The target is a DUF995 domain-containing protein from Paracoccaceae.

Target sequence: MRISFLAFLLTAATLAAAEETPVSTETFRAYAEGWTLYFEEDGEPFGAEAFRRDGTVTWKPEGGPCIDGVWGGDETGRICFLYPEAMACWRITRDGDGKIARMEDGSLEIRIVGRDRRPLVCGDEPAI

Starting nanobody (VHH), numbered sequentially along the chain: QVQLQESGGGSVQPGGSLTLSCAASGYSISNFLFGWFRQAPGKENEGVAAINFDGNGTTYADSVKGRFTISRDNAKDTVYLRMNSLKPEDTAIYYCASIATVATPADPSGYWGQGTQVTVSS

The two are predicted to dock like this:
Amino acid sequence: MRISFLAFLLTAATLAAAEETPVSTETFRAYAEGWTLYFEEDGEPFGAEAFRRDGTVTWKPEGGPCIDGVWGGDETGRICFLYPEAMACWRITRDGDGKIARMEDGSLEIRIVGRDRRPLVCGDEPAI
Amino acid sequence: QVQLQESGGGSVQPGGSLTLSCAASGYSISNFLFGWFRQAPGKENEGVAAINFDGNGTTYADSVKGRFTISRDNAKDTVYLRMNSLKPEDTAIYYCASIATVATPADPSGYWGQGTQVTVSS
């Protein structure tokens, strides 16, 4: 009984690069103003942010207290947030049906996974 | 090069008032978010107020709401913190900080002033 094994040639598969496209400040403002946006990091809930039309925001990290801040963006698509306790700038890209926010210092990547018109609930924040 | 310079600090009695100024040089502030931060002896840095670049949006720490007002004058490239009803716990070095909405090289945390001392004591 003879068993013949065909050698499989390993061909270099061309990997189609995941196509991310930049989201402009104007596009992001139209998406976010008047909405609450929900975020995940690595598929886990990260927090939610309510955007108001006057350029104020409220951030509620998962399991944490609400934090009020301001936001703005420039003509290059740089989206910045200033809270009394922190400040950071982000770049937003579209990845298929989702959006990715990357902090400009490289420290954090989160995904915008949805939005709604509901206000944030801030009554379950820690006492400290 | 962007530079921020605070002024207007000093000593006051409890219940007194001060107005801090933050003058920017090196570029127009019209695309900048601004915040005031403070550090009391032995404590971590604490944000007290923030303002968006058109001046419509402001936020405050709970400890200063109703007493402090942040404002900006883009024509003068200056941001202000008006502090009323000052308390001993407001004693700190006050810093202004900004984060440019225009891309600038390599400053991931924004620009900071040198600080101005505010002392509230009887």

All structures and outcomes here are computed rather than measured, with effects on binding predicted from models of the interface.

## Candidate 1: L33R and T101K

With L33R in CDR1 and T101K in CDR3, the modelled interface deteriorates sharply. Binder L33 originally rests on a largely nonpolar target patch of V70, W71, C80, F81 and L82, while T101 lies against the target's D74. The candidate cannot be placed reliably. Lysine could complement an aspartate, so burying arginine's charge is the likelier problem, though neither mutation is tested alone.

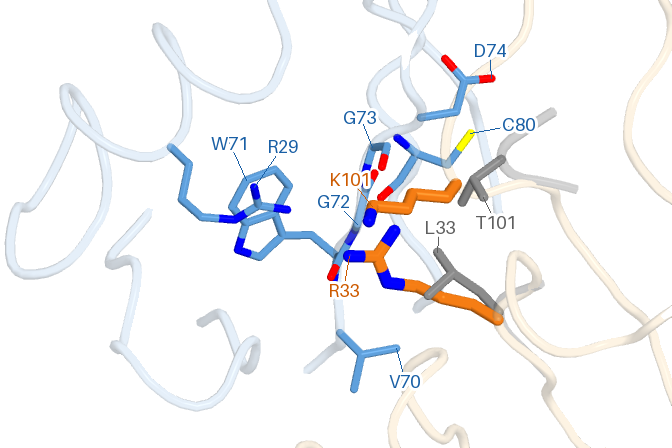
L33R and T101K on the earlier pose near target V70, W71, D74 and C80, with old side chains gray, new ones orange and target residues blue. These views use one predicted model apiece and draw its polar contacts as dashes; only those that persist from model to model count as bonds in the text.

## Candidate 2: F53Y, G57D, T59S and A103P

The modelled interface deteriorates badly when F53Y, G57D and T59S in CDR2 join A103P in CDR3. No dependable pose remains to show the fate of F53's contact with target G72, or T59's with target D68 and G69. Aspartate at 57 could be repelled by the target's nearby D54, and proline restricts the CDR3 backbone, but the causes cannot be separated.

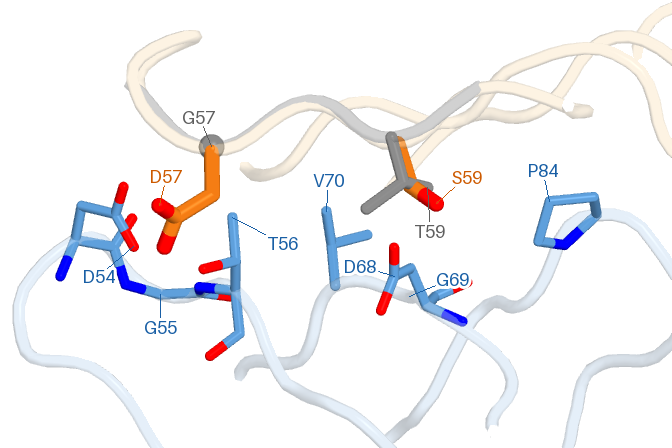
T59S and G57D, overlaid on the earlier pose beside target D54, T56, D68 and G69.

## Candidate 3: A103Q

A103Q leaves the modelled interface essentially unchanged. The CDR3 alanine only grazes target D74, R78 and R91, and glutamine grazes just R91. Next door, binder V102 loses its backbone hydrogen bond to target R78. This edge seems to have room for a longer polar side chain without rewarding it, and the starting design remains the running best.

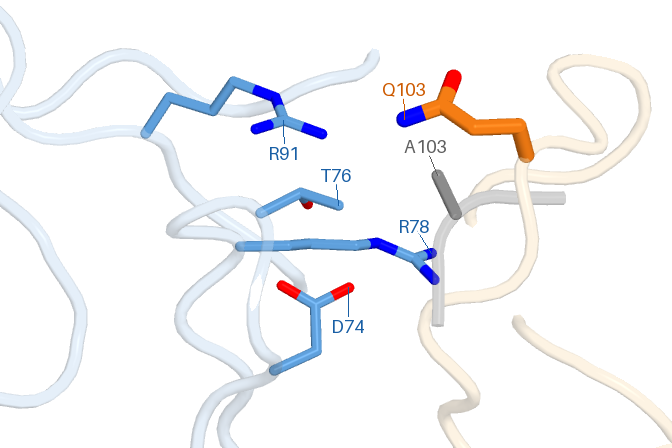
A103Q beside target D74, R78 and R91.

## Candidate 4: I51D

On its own, I51D in CDR2 makes the modelled interface deteriorate. The isoleucine has only a glancing contact with target V70, too little to explain why the candidate has no trustworthy pose. This position usually faces into the nanobody's core, so a charge here may disturb the support for CDR2.

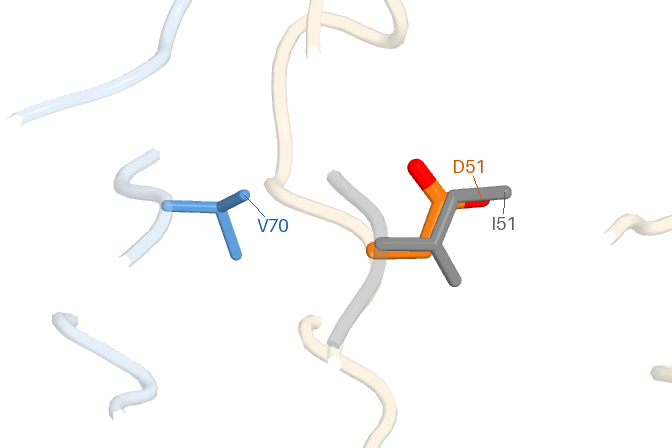
I51D, superimposed on the earlier pose near target V70.

## Candidate 5: I99V

I99V shortens a CDR3 side chain by one carbon, and the modelled interface improves. Isoleucine lies against target C80, M87, A88 and C89, whereas valine keeps C80 and M87 and lets go of the rest. Added contact therefore does not explain the gain. The smaller branched residue may simply sit more comfortably on this strand surface. I99V enters the running best.

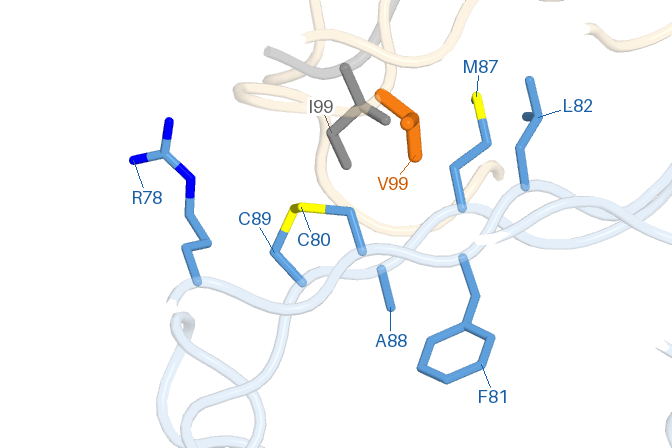
I99V with target C80, M87, A88 and C89.

## Candidate 6: Y27L, L33W, G35V and N52P

Combining Y27L, L33W and G35V in CDR1 with N52P in CDR2 causes the modelled interface to deteriorate severely. The pose becomes uncertain. Y27 has no stable target contact to lose, but tryptophan and valine add bulk where binder L33 and G35 face target L82. Proline also removes the amide through which N52 bonds to the backbone of target D54. Crowding and loop distortion are both plausible.

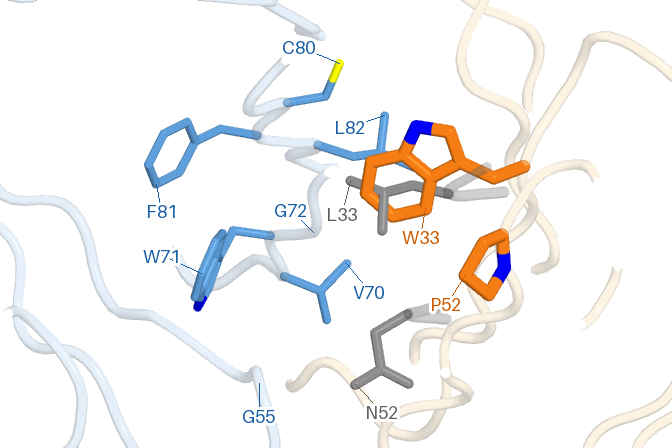
L33W and N52P near target G55, V70, W71 and L82.

## Candidate 7: N52T and S109I

The modelled interface improves with N52T in CDR2 and S109I in CDR3. Threonine gives up asparagine's hydrogen bond to the target's D54 backbone, keeps the contact with V70 and settles against G55, where the lack of a side chain may suit a compact partner. Isoleucine reaches target C89 from a position that previously had no consistent contact. Either could supply the gain, and both are carried forward.

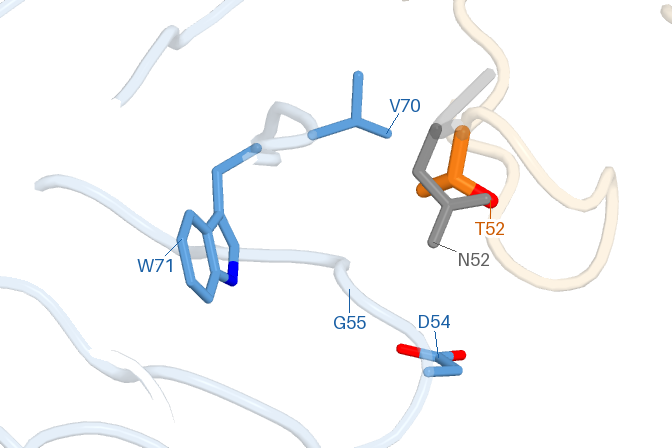
N52T among target D54, G55, V70 and W71.

## Candidate 8: A50F, T52L, F53T and A100M

A50F, T52L and F53T in CDR2, together with A100M in CDR3, make the modelled interface deteriorate heavily. In the running best, A50 fits against target V70 and L82, T52 against G55 and V70, and F53 against G72, while A100's backbone bonds to R78. The candidate has no convincing pose. Larger residues at 50 and 52 may hold the surfaces apart, despite being hydrophobic like the target's V70.

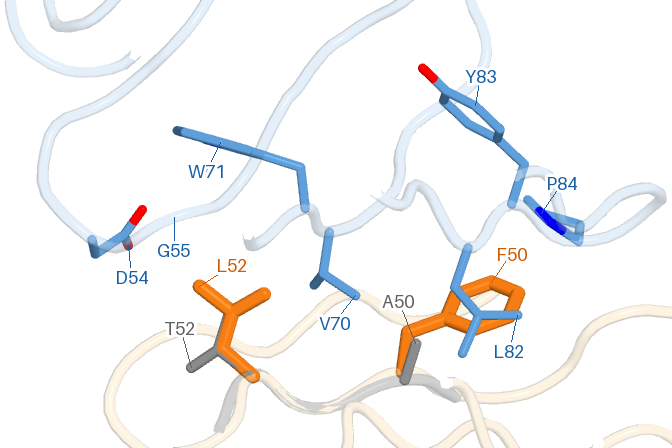
A50F and T52L, laid onto the earlier pose near target G55, V70 and L82.

## Candidate 9: L33I and T58V

Pairing L33I with T58V, the modelled interface deteriorates sharply. Isoleucine at binder position 33 retains target V70, W71, C80 and F81 but loses L82. In CDR2, valine brushes target T56 just as threonine does. The visible change is thus at 33, where moving the branch closer to the backbone may spoil the fit without altering size or greasiness.

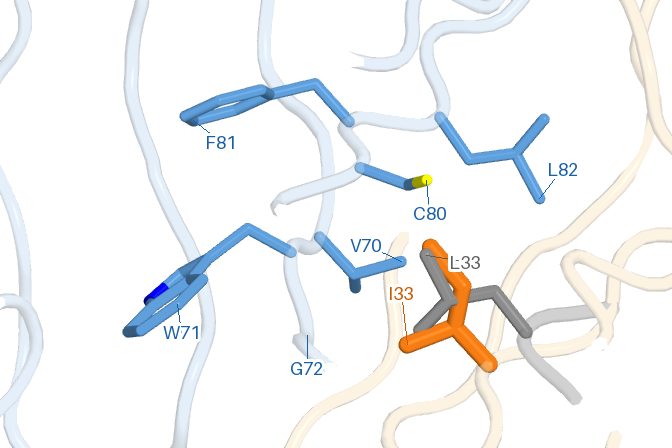
L33I against target V70, W71, C80, F81 and L82.

## Candidate 10: A103S and G110S

Two CDR3 mutations, A103S and G110S, improve the modelled interface. In the running best, A103 bonds to target R78 through its backbone; serine now makes a side-chain hydrogen bond, its short hydroxyl being a reasonable partner for arginine. Position 110 only skims target M87 before and after. Elsewhere, binder F37 gains contact with target M87, and V102 with target D74. The credit cannot be divided, and both serines join the running best.

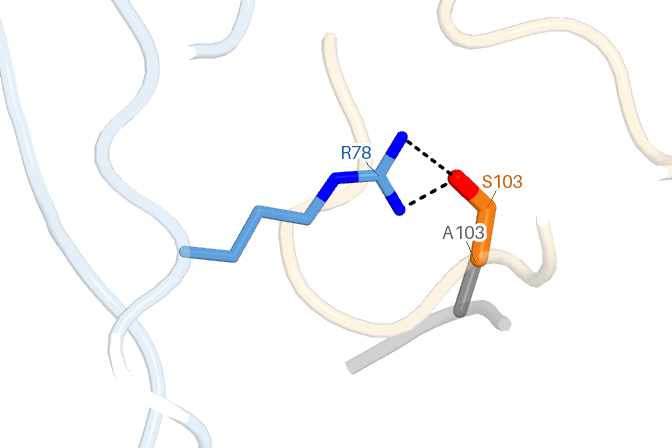
A103S beside target R78.

## Candidate 11: V99Y and A100V

V99Y and A100V in CDR3 bring a steep deterioration of the modelled interface. Tyrosine keeps target C80 and M87, trades L82 for A88 and C89, and hydrogen-bonds to M87's backbone. V100 bonds through its own backbone to target R78, which alanine now only brushes.

These gains come with losses elsewhere: binder L33 leaves target V70, T101 leaves C80 and V102 leaves D74. The added bulk may lever neighbouring residues off the surface, consistent with valine's advantage over isoleucine at 99.

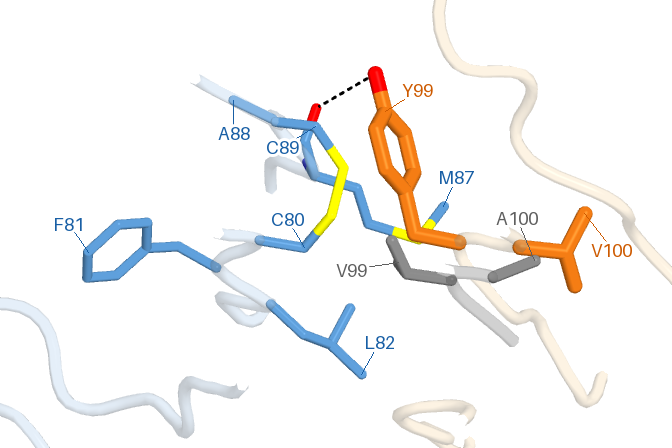
V99Y and A100V near target C80, L82, M87, A88 and C89.

## Candidate 12: T52R, F53S, G57H and S98M

Under T52R, F53S and G57H in CDR2 and S98M in CDR3, the modelled interface deteriorates drastically. Beforehand, T52 nestles against target G55 and V70, F53 covers G72, and G57 shares a backbone hydrogen bond with D54; S98 has no lasting contact. No reliable pose emerges afterwards. Arginine and histidine may be too large where CDR2 runs so close to the target's backbone.

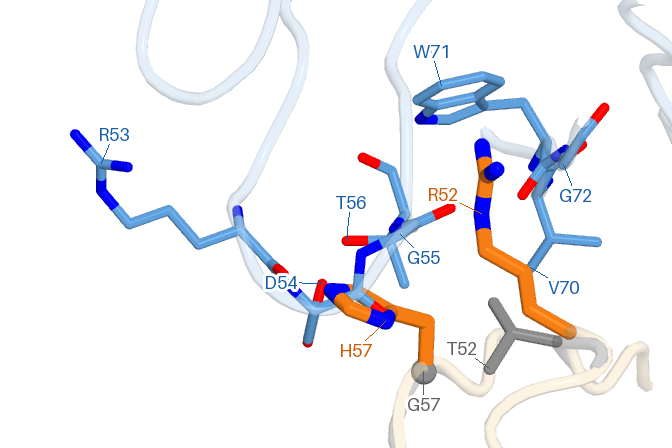
T52R and G57H, overlaid on the earlier pose near target D54, G55 and V70.

## Candidate 13: L33I and I51M

L33I, this time with I51M, makes the modelled interface deteriorate greatly. Isoleucine at 33 keeps target W71, C80 and L82 and picks up G72, but loses V70 and F81. Position 51 remains marginal to target V70. Binder F37 also comes away from target P84 and M87, and F53 from G72. Both L33I candidates fare poorly with different partners, which suggests that leucine's shape matters.

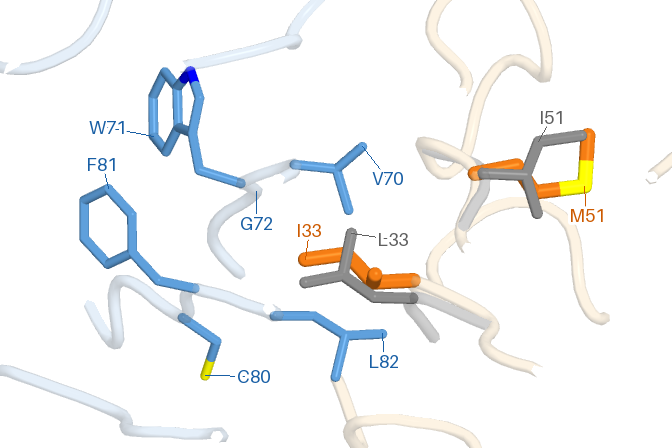
L33I and I51M with target V70, W71, G72, F81 and L82.

## Candidate 14: A97S

The modelled interface deteriorates with A97S, at the base of CDR3. Both alanine and serine make only faint contact with target M87. The losses lie further along the loop, where V102 leaves target D74 and S103 loses its hydrogen bond to target R78. A hydroxyl at the loop's base may shift how its tip is presented.

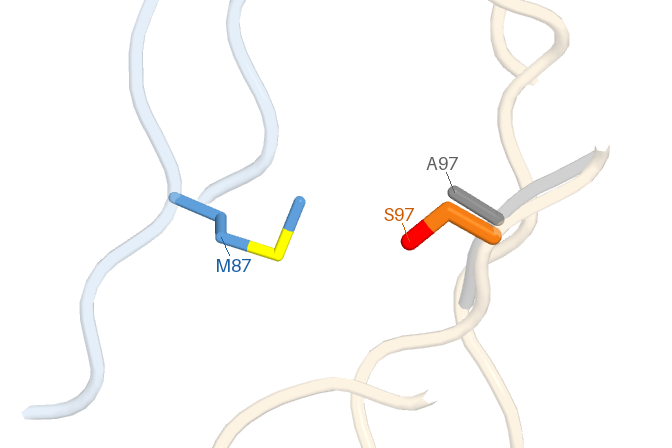
A97S near target M87.

## Candidate 15: N56G and V102S

With N56G in CDR2 and V102S in CDR3, the modelled interface deteriorates. Binder position 56 stays at the fringe of target D54. Valine at 102 rests against target D74, whereas serine merely grazes D74 and R78. The smaller side chain may support this edge less well, although glycine could also loosen CDR2.

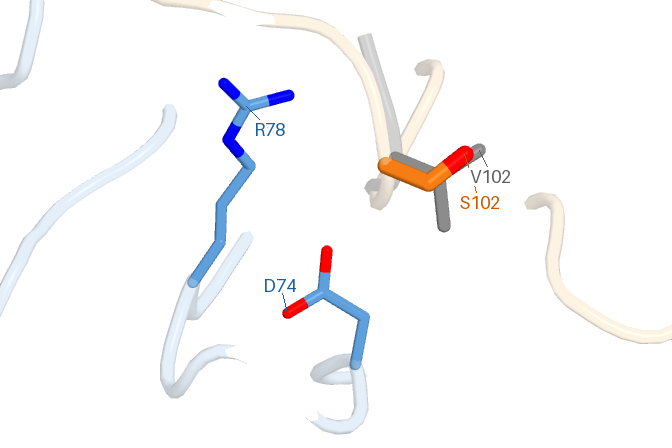
V102S beside target D74 and R78.

## Candidate 16: L33F, G35A, I51V and T104V

L33F, G35A, I51V and T104V together make the modelled interface deteriorate severely, leaving no credible pose. Before mutation, G35 and I51 lightly touch target L82 and V70 respectively, and T104 has no regular contact. Only L33 is closely engaged, so a rigid ring that fits its hydrophobic patch poorly is the leading suspect, though unproven.

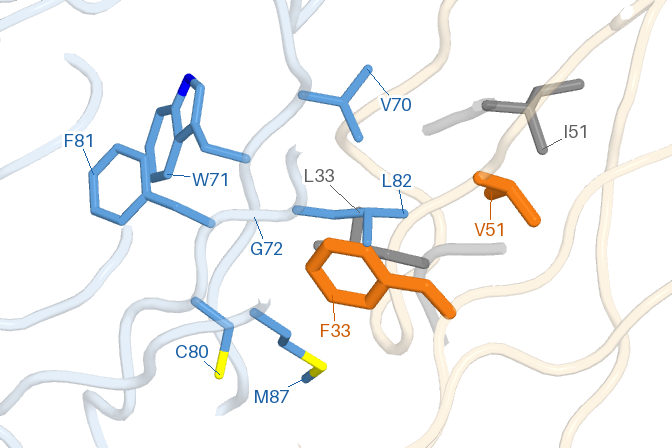
L33F and I51V near target V70, W71, C80, F81 and L82.

## Candidate 17: F53M, T58V, T101I and V102T

F53M and T58V in CDR2, with T101I and V102T in CDR3, improve the modelled interface. Isoleucine at 101 keeps threonine's contacts with target G73, D74 and C80 and extends to G72, plausibly because a larger nonpolar side chain covers this flat glycine stretch well. M53 withdraws from G72 and only skims G73, T102 loosens its contact with D74, and V58 still brushes target T56.

T101I is the most visible gain but is not isolated, and all four mutations are carried forward. The tolerance of T58V here points further to L33I as the problem in candidate 9.

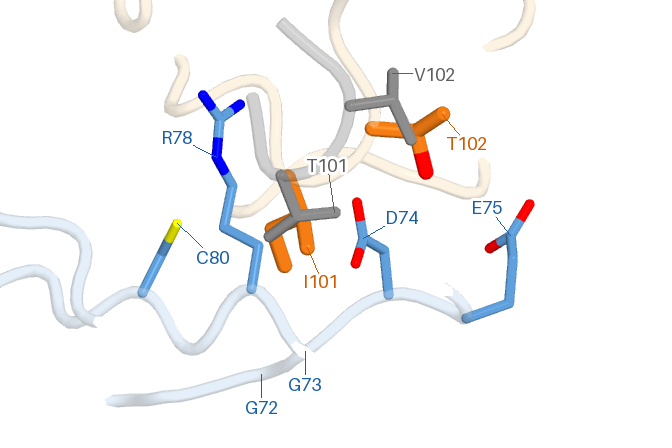
T101I and V102T along target G72, G73, D74 and C80.

## Candidate 18: G57R, T59N, I101H and T102K

The modelled interface deteriorates sharply with G57R and T59N in CDR2 and I101H and T102K in CDR3. The mutations affect G57, bonded to target D54's backbone; T59, resting on target T56, D68 and G69; I101, spanning target G72 to D74 and C80; and the more peripheral T102. No firm pose is found. Nearby aspartates might seem to invite basic residues, but any attraction appears insufficient to offset the disturbed fit.

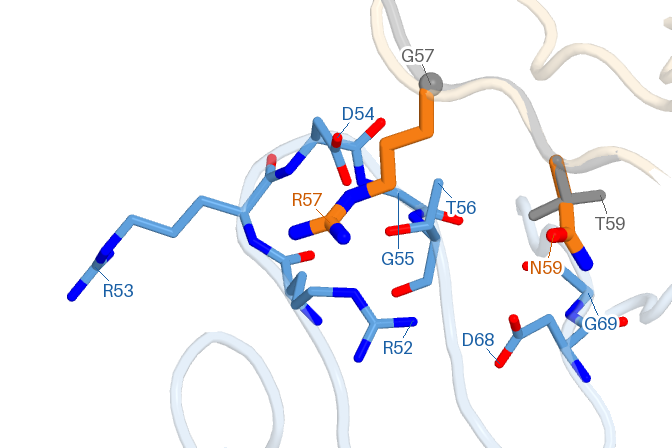
T59N and G57R, placed on the earlier pose near target D54, T56, D68 and G69.

## What the predictions favor

Candidate 17 is the overall best, with a confidently modelled interface that is greatly improved over the start. It carries N52T, F53M, T58V, I99V, T101I, V102T, A103S, S109I and G110S.

Final sequence: QVQLQESGGGSVQPGGSLTLSCAASGYSISNFLFGWFRQAPGKENEGVAAITMDGNGVTYADSVKGRFTISRDNAKDTVYLRMNSLKPEDTAIYYCASVAITSTPADPISYWGQGTQVTVSS

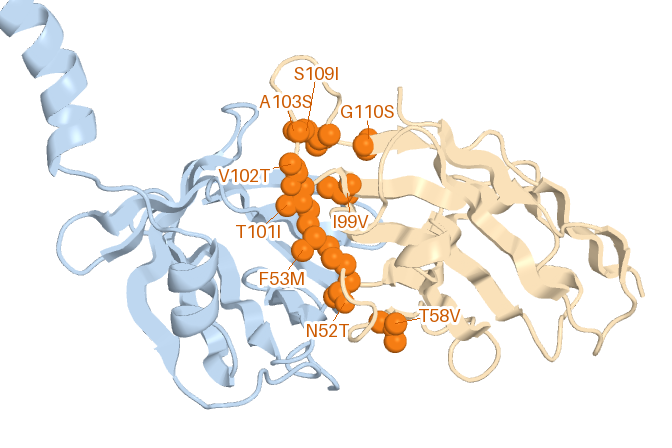
The final complex, with the target pale blue, the binder pale orange and side chains that differ from the start as orange spheres.

The predictions favor close, moderately sized nonpolar side chains over the target's strands. Binder L33 covers target V70, W71, C80, F81 and L82. Around it, A50 meets target V70 and L82, V99 meets C80, L82 and M87, and I101 covers G72 to D74 and C80. Framework aromatics complete the patch, with F37 on target L82 and M87, and W112 on M87.

At the rim, the models favor compact residues and backbone pairing. Binder T52 sits on target G55 and V70, and T59 on T56, D68 and G69. Binder G47 and G57 form backbone hydrogen bonds with target P84 and D54 respectively, while A100's backbone and S103's hydroxyl engage target R78.

The predictions argue against replacing L33, even with isoleucine, adding bulk at 50, 52, 57 or 99, and introducing charge at 51 or a hydroxyl at 97. Only the last two warnings and the preference for valine over isoleucine at 99 rest on single mutations; the rest are inferred from combinations. Throughout, an extra contact appears worthwhile only if the surrounding interface stays seated.